Student: The target is a response regulator transcription factor from Alphaproteobacteria.

Target sequence: MPALDAIAALFGLTAAERRVAGHVAAGLTRKEIAAAGGVSDGTVKSQLATIFDKTGTGDQRELELLMRELSPPLRSS

Starting nanobody: EVQLVESGGGLVQPGGSLRLSCAASGYTSSIGVMGWYRQAPGKGREFVAAIVPAGNTLYADSVKGRFTISRDNSKNTVYLQMNSLRAEDTAVYYCAAFLRGGGGRRYWGQGTQVTVSS

Folding the sequences together gives this model.
Amino acid sequence: MPALDAIAALFGLTAAERRVAGHVAAGLTRKEIAAAGGVSDGTVKSQLATIFDKTGTGDQRELELLMRELSPPLRSS
Amino acid sequence: EVQLVESGGGLVQPGGSLRLSCAASGYTSSIGVMGWYRQAPGKGREFVAAIVPAGNTLYADSVKGRFTISRDNSKNTVYLQMNSLRAEDTAVYYCAAFLRGGGGRRYWGQGTQVTVSS
């Protein structure tokens, strides 16, 4: 998705973090993100914590809303 | 409640420069992304530039190379240096901020008018 690359660059996300952030923007749960990446729930939790720190968000819902607000016109609003 | 106060707008000739400032106050948690949006008459509000506390930036293609965003983290103040201004840059410029713990919502200033006219 076009906005994801720009958002990742803005926040200095690694490739792994970009992938996780993309799944958050798609509405996936932490368990679903872990399954998609073939990693443990604990690994995703750690990745999310780093993403929250880099983005200035406090939880996954905040991150999802931030990414929607930074994107060009979002799907269904 | 967070308050964002813009300043620095005005009338300028094509090719000229302006520097916008936006100071944040009243925040109860740290401010993350700060940025600028603009709205020309009869158009929607469009993204201009954003900056994060670490210093990384993002620019709309239409302003890349002409505008520079910067911030002073100690003052939670964001600046927009606008060079090589064109008539199409005429708009109300709005400061925006995202708070940690703010639900992912943008907080808006009241706007400052920038008019580029010969």

Tutor: All structures here, and all verdicts on whether binding rises, falls or holds, are computed rather than measured.

Student: The binder's I51, in CDR2, only grazes target L10. Assuming the I51F mutant were built, would it beat the starting nanobody?

Tutor: Probably not; it would fall short, and no reliable bound arrangement emerges. So slight a contact explains little, though the larger ring may disturb the loop's own packing. The start remains the parent sequence.

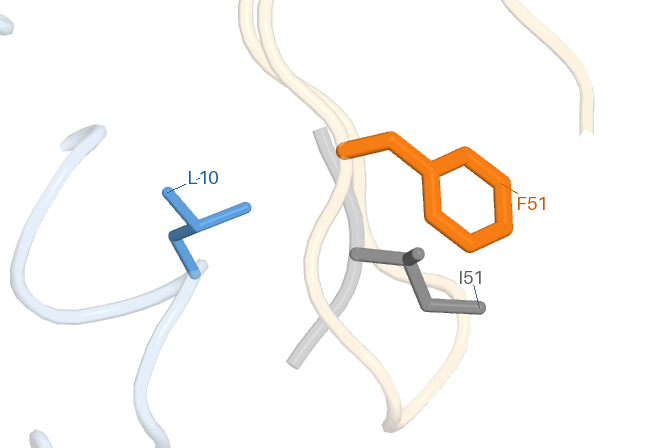
I51F is shown near target L10, with the old side chain gray, the new one orange and target residues blue. Each close-up shows one of several predicted models, with close polar atoms joined by dashes; the description keeps to bonds found in a majority of the models.

Student: In the binder's CDR3, R100 rests against target G56, while G104 skims target E62, L66 and E69. Is R100V/G104H likely to hurt the interaction?

Tutor: No, predicted binding stays about the same, so neither is kept. Valine still meets target G56, and histidine reaches target L65, with no evident net benefit.

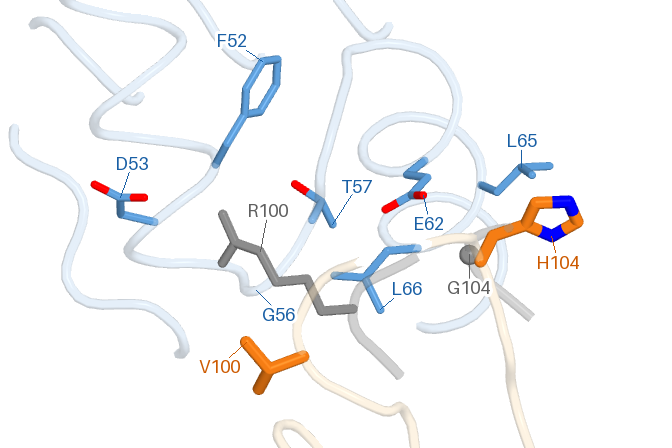
R100V/G104H is shown with target residues including G56, E62 and L65.

Student: The binder's G101, in CDR3, brushes target E62. Does G101D improve or worsen binding?

Tutor: Neither; it looks neutral in the prediction and is set aside. The aspartate hardly reaches target G56. Binder R100 gains a salt bridge to target D53, perhaps offset by placing a negative charge near an acidic surface.

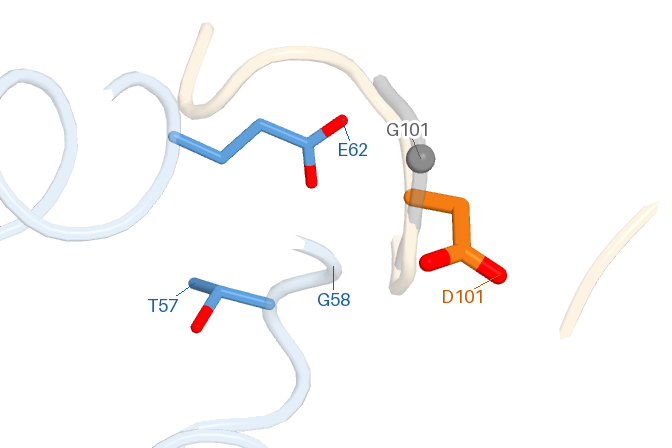
G101D appears beside target T57, G58 and E62.

Student: Next door, binder G102 also has only a glancing contact with target E62. Would G102S, if built, beat the parent sequence?

Tutor: Most likely, yes, and it is carried forward. The serine's backbone hydrogen-bonds to target E62, while binder R100 gains a salt bridge to target D53 and a hydrogen bond to the target's T57 backbone. Serine is less flexible than glycine, so it may steady the loop.

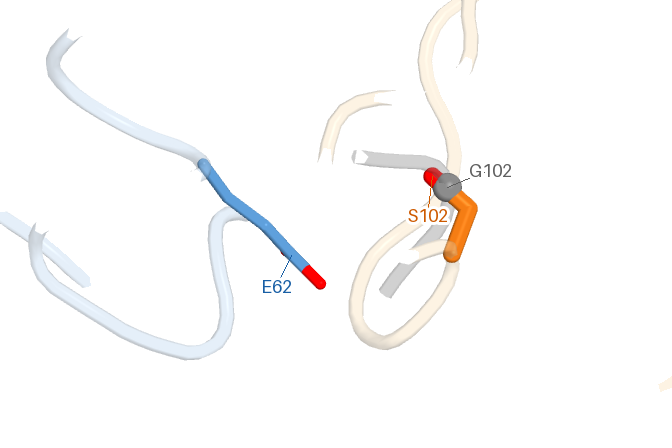
G102S is shown beside target E62.

Student: In CDR3, binder F98 lies against target L66 and E69, and S102 has that backbone bond. Is F98M/S102T likely to hurt?

Tutor: Yes, it is predicted to, so the parent sequence stands. Methionine keeps only target L66, and threonine has no lasting contact. Binder R100 also lets go of target T57, and binder G101 loses a backbone bond to target E62. Losing the ring or adding a branched side chain could be responsible.

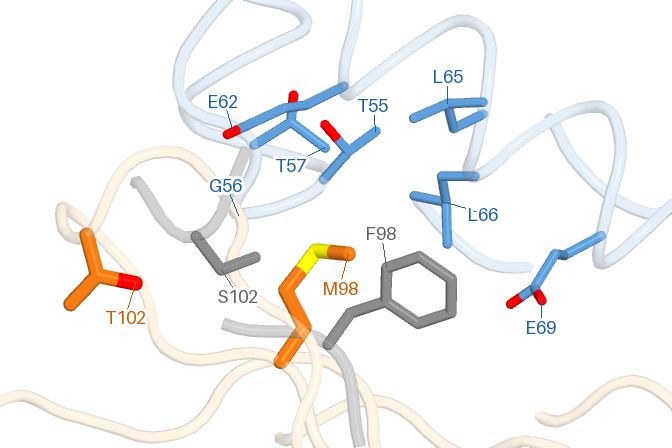
F98M/S102T is shown with target residues including E62, L66 and E69.

Student: Binder G104 now lightly touches target E62 and L65. Can you tell me whether G104Y improves or worsens binding?

Tutor: It worsens predicted binding and is dropped. Tyrosine lies against target E62, L65 and L66 and bonds to that glutamate through its backbone, but binder R100 loses target T57. The added bulk may buy local contacts at the expense of the loop's fit.

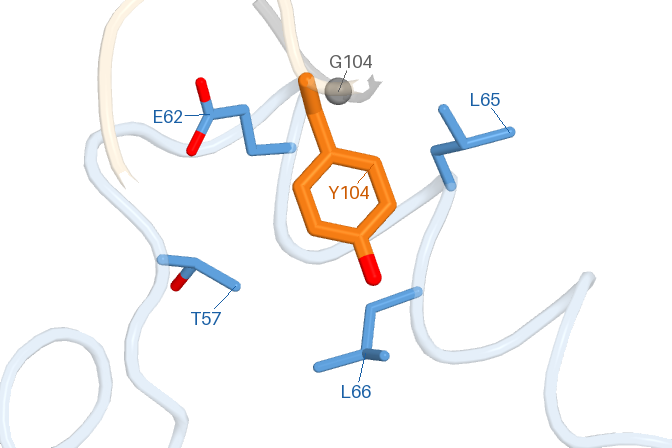
G104Y appears among target T57, E62, L65 and L66.

Student: In CDR2, binder N56 hydrogen-bonds to the backbone of target A9 and L10 and leans on the latter. Binder L58 covers target A6 and L10. Would N56S/L58H outdo the parent sequence?

Tutor: Probably not; it is predicted to fall far short and is discarded. No dependable complex is available to inspect. A more polar histidine may suit this greasy patch poorly, but its effect cannot be separated from the serine's.

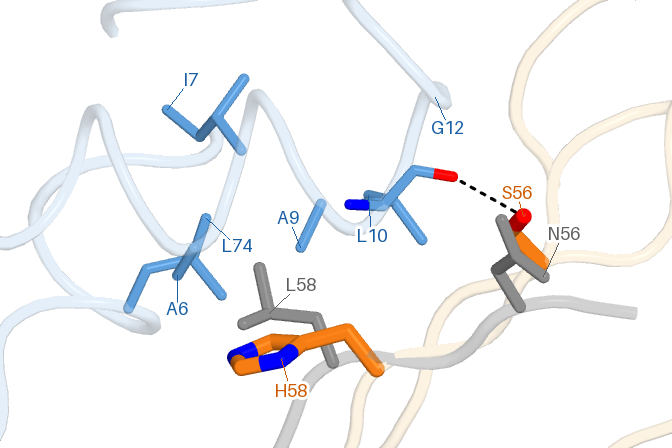
N56S/L58H is shown with target residues including A6, A9 and L10.

Student: Binder F98 contacts target L66 and E69, and binder G101 bonds through its backbone to target E62. Is F98Y/G101N likely to harm the interaction?

Tutor: Yes, weaker binding is expected, so neither stays. Tyrosine retains only target L66, and asparagine pairs backbone to backbone with target G56. The binder shifts: its R100 trades target T57 for the target's D53 backbone, and its S102 loses target E62. The rearranged loop apparently fits less well.

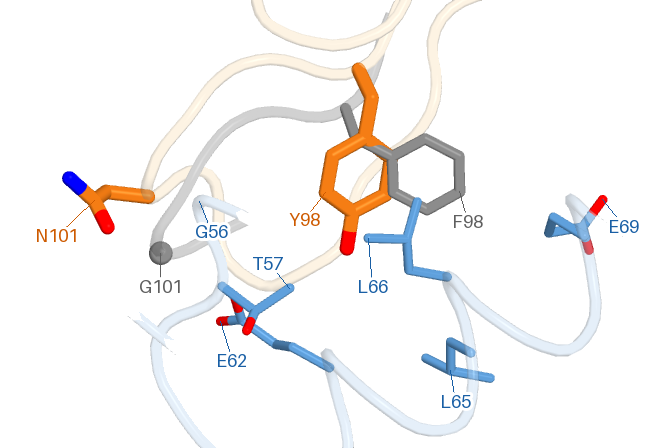
F98Y/G101N is shown with target residues including G56, E62 and L66.

Student: Binder P53, in CDR2, has no stable target contact, while S102 bonds to target E62. Does P53T/S102G improve or worsen binding?

Tutor: It worsens computed binding, leaving the parent sequence in place. Neither new residue holds the target. Binder G101 gains a backbone bond to target G56, but binder R100 loses target D53 and T57. This undoes the gains of G102S, making the restored glycine the likelier cause.

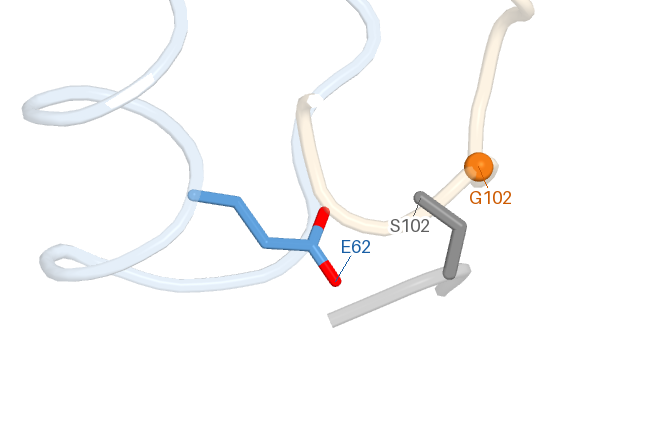
S102G is shown next to target E62.

Student: Binder L58 sits on target A6 and L10. Binder R100 bridges to target D53, bonds to the target's T57 backbone and lies along target G56 to G58. If L58R/R100Q were built, would it bind better?

Tutor: Probably not; it is predicted to be much worse and is not kept. Its placement is too uncertain to read contacts from. Plausibly, arginine brings charge onto a hydrophobic patch while glutamine forfeits the salt bridge.

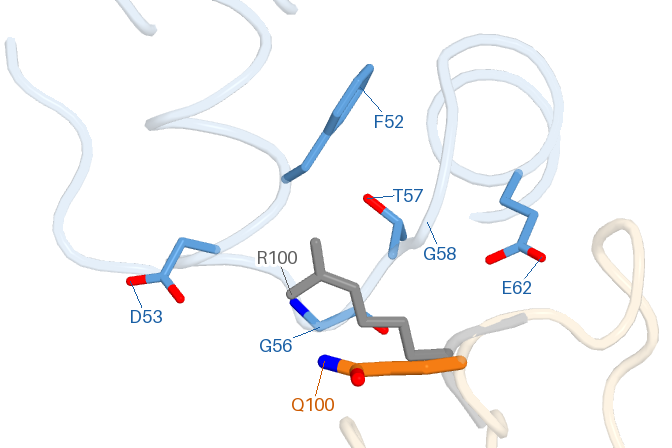
R100Q is shown with target residues including D53, G56, T57 and G58.

Student: Binder R100 has those same contacts, and G103, also in CDR3, bonds through its backbone to target E62. Is R100N/G103K likely to hurt?

Tutor: Yes, modelled binding weakens, so the pair is dropped. The binder moves, with asparagine touching only target G56 and lysine resting on target E62. Binder positions 101 to 103 all lose their backbone bonds to that glutamate, which a nearby positive charge apparently cannot make up for.

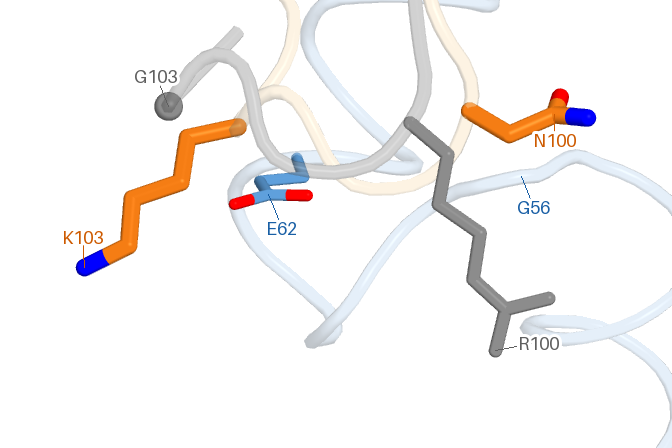
R100N/G103K is shown near target G56 and E62, with the old binder laid onto the new pose.

Student: In CDR2, binder V52 contacts target L10 and F11, and N56 bonds to the backbone of target A9 and L10. Does V52S/N56A improve or worsen binding?

Tutor: It improves predicted binding, and both join the parent sequence. Serine meets target L10 and alanine target A9. The binder resettles, bringing its V33 and A50 onto target L10 and its F98 onto target F11, while giving up packing on target A6, E69 and G56. Smaller side chains may let the hydrophobic patch nestle closer, though neither substitution can be credited alone.

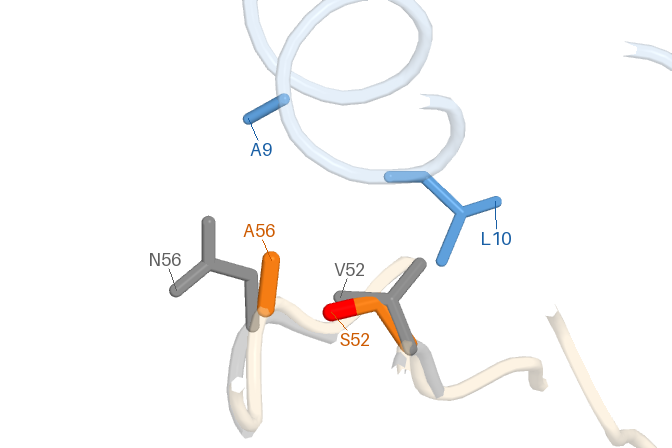
V52S/N56A is shown near target A9 and L10, with the old binder laid onto the new pose.

Student: Neither binder G32, in CDR1, nor P53 touches the target consistently. Would a G32S/P53T mutant beat the parent sequence?

Tutor: Most likely, yes, and both are adopted. Serine just grazes target K54, and threonine has no lasting contact. Farther off, the binder's G101 backbone bonds to target D53, and its S102 to the target's G56 backbone. The benefit may come indirectly through loop shape, from either substitution or both.

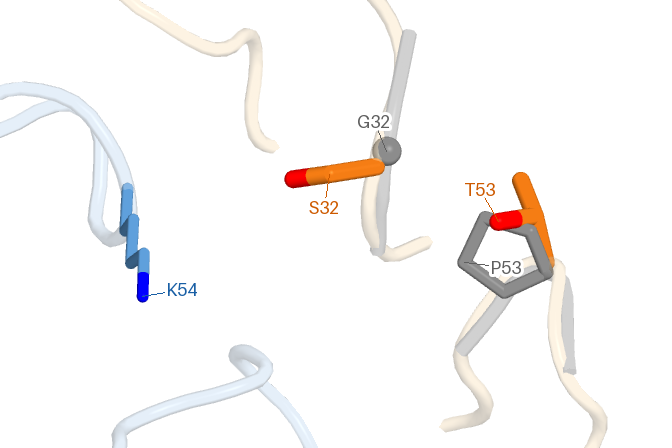
G32S/P53T is shown with target K54.

Student: Binder S52 rests on target L10. Is S52M likely to damage the interaction?

Tutor: Yes, severely, according to the prediction, so serine stays. No convincing bound arrangement is found. The position has accommodated valine and serine, which suggests methionine is too long for the space.

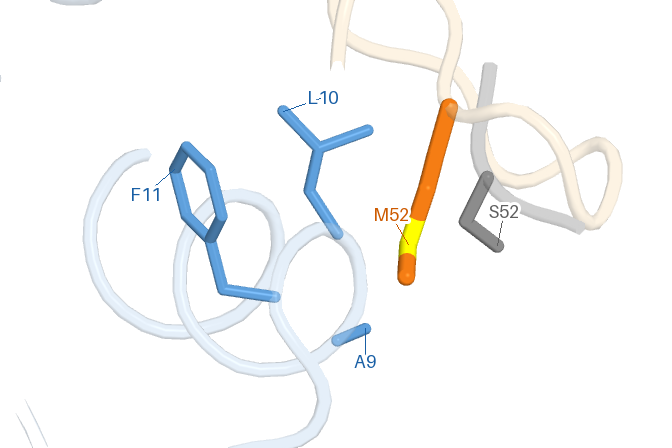
S52M appears beside target A9, L10 and F11.

Student: Binder A56 touches target A9, and binder F98 presses on target F11 and L66. Does A56L/F98L improve or worsen binding?

Tutor: It greatly worsens predicted binding and is rejected. The new contacts cannot be assigned reliably. Leucine could crowd CDR2 at position 56, fail to replace the aromatic ring at 98, or both.

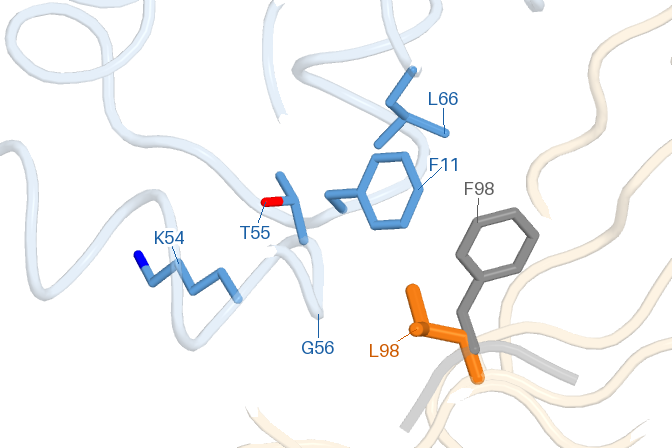
F98L is shown with target residues including F11 and L66.

Student: Binder L99, in CDR3, only skims target D53 and G56. Assuming L99A were built, would it bind better than the parent sequence?

Tutor: Probably not; they are predicted to be even, and leucine stays. Alanine skims the same residues, so the larger side chain seems to add little.

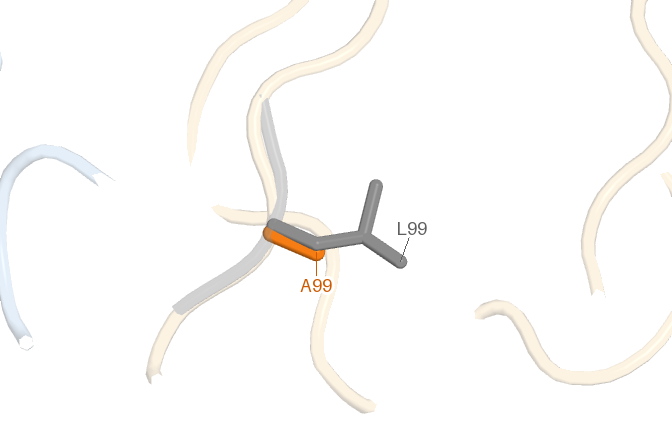
L99A is shown with no target residue close enough to draw.

Student: The binder's G101 backbone hydrogen-bonds to target D53, including its backbone. Is G101Q likely to hurt?

Tutor: No, the interaction is expected to stay about the same, and glycine is retained. Glutamine preserves the backbone pairing and lies against target D53, suggesting that the main chain matters most here.

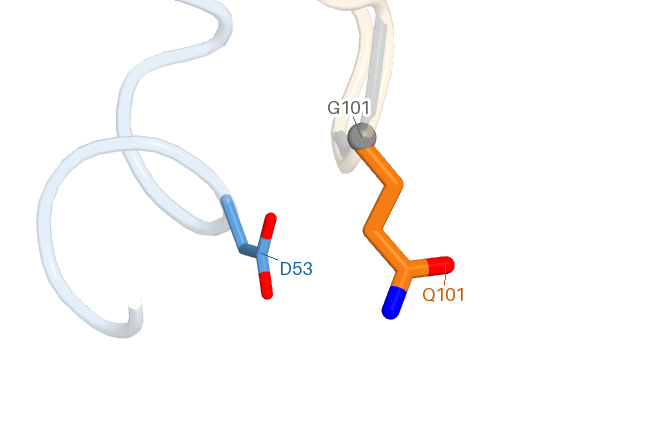
G101Q is shown beside target D53.

Student: Which design comes out best overall?

Tutor: The G32S/V52S/P53T/N56A/G102S mutant. It is predicted to bind far better than the start, with moderate confidence in the modelled interface.

Its sequence: EVQLVESGGGLVQPGGSLRLSCAASGYTSSISVMGWYRQAPGKGREFVAAISTAGATLYADSVKGRFTISRDNSKNTVYLQMNSLRAEDTAVYYCAAFLRGSGGRRYWGQGTQVTVSS

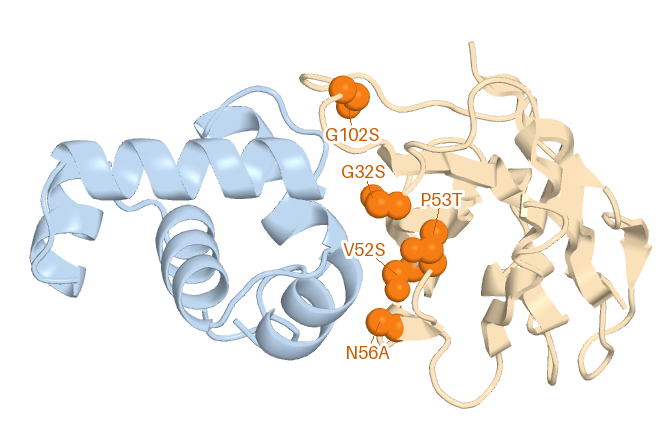
The whole final complex shows the target in pale blue, the binder in pale orange and side chains differing from the start as orange spheres.

Student: What does this target want from a binder?

Tutor: The predictions favor hydrophobic cover for target L10, F11, L66 and L70, supplied by binder V33, F47, A50, L58 and an aromatic F98. Small side chains at binder 52 and 56 appear to suit the close approach to target A9 and L10. Target E69 takes a hydrogen bond from the binder's framework Y37 and a salt bridge from its positively charged R106.

In CDR3, they favor serine at 102 and a loop shaped for hydrogen bonding, with binder G101 meeting target D53, and binder S102 and G104 meeting the target's G56 backbone. Binder S32 and T53 are favored as a pair, perhaps for shaping the loops.

They disfavor phenylalanine at binder 51, methionine at 52 and tyrosine at 104. Less certainly, since these come from paired substitutions, they also argue against polar or charged residues at 58, leucine at 56 and replacing F98.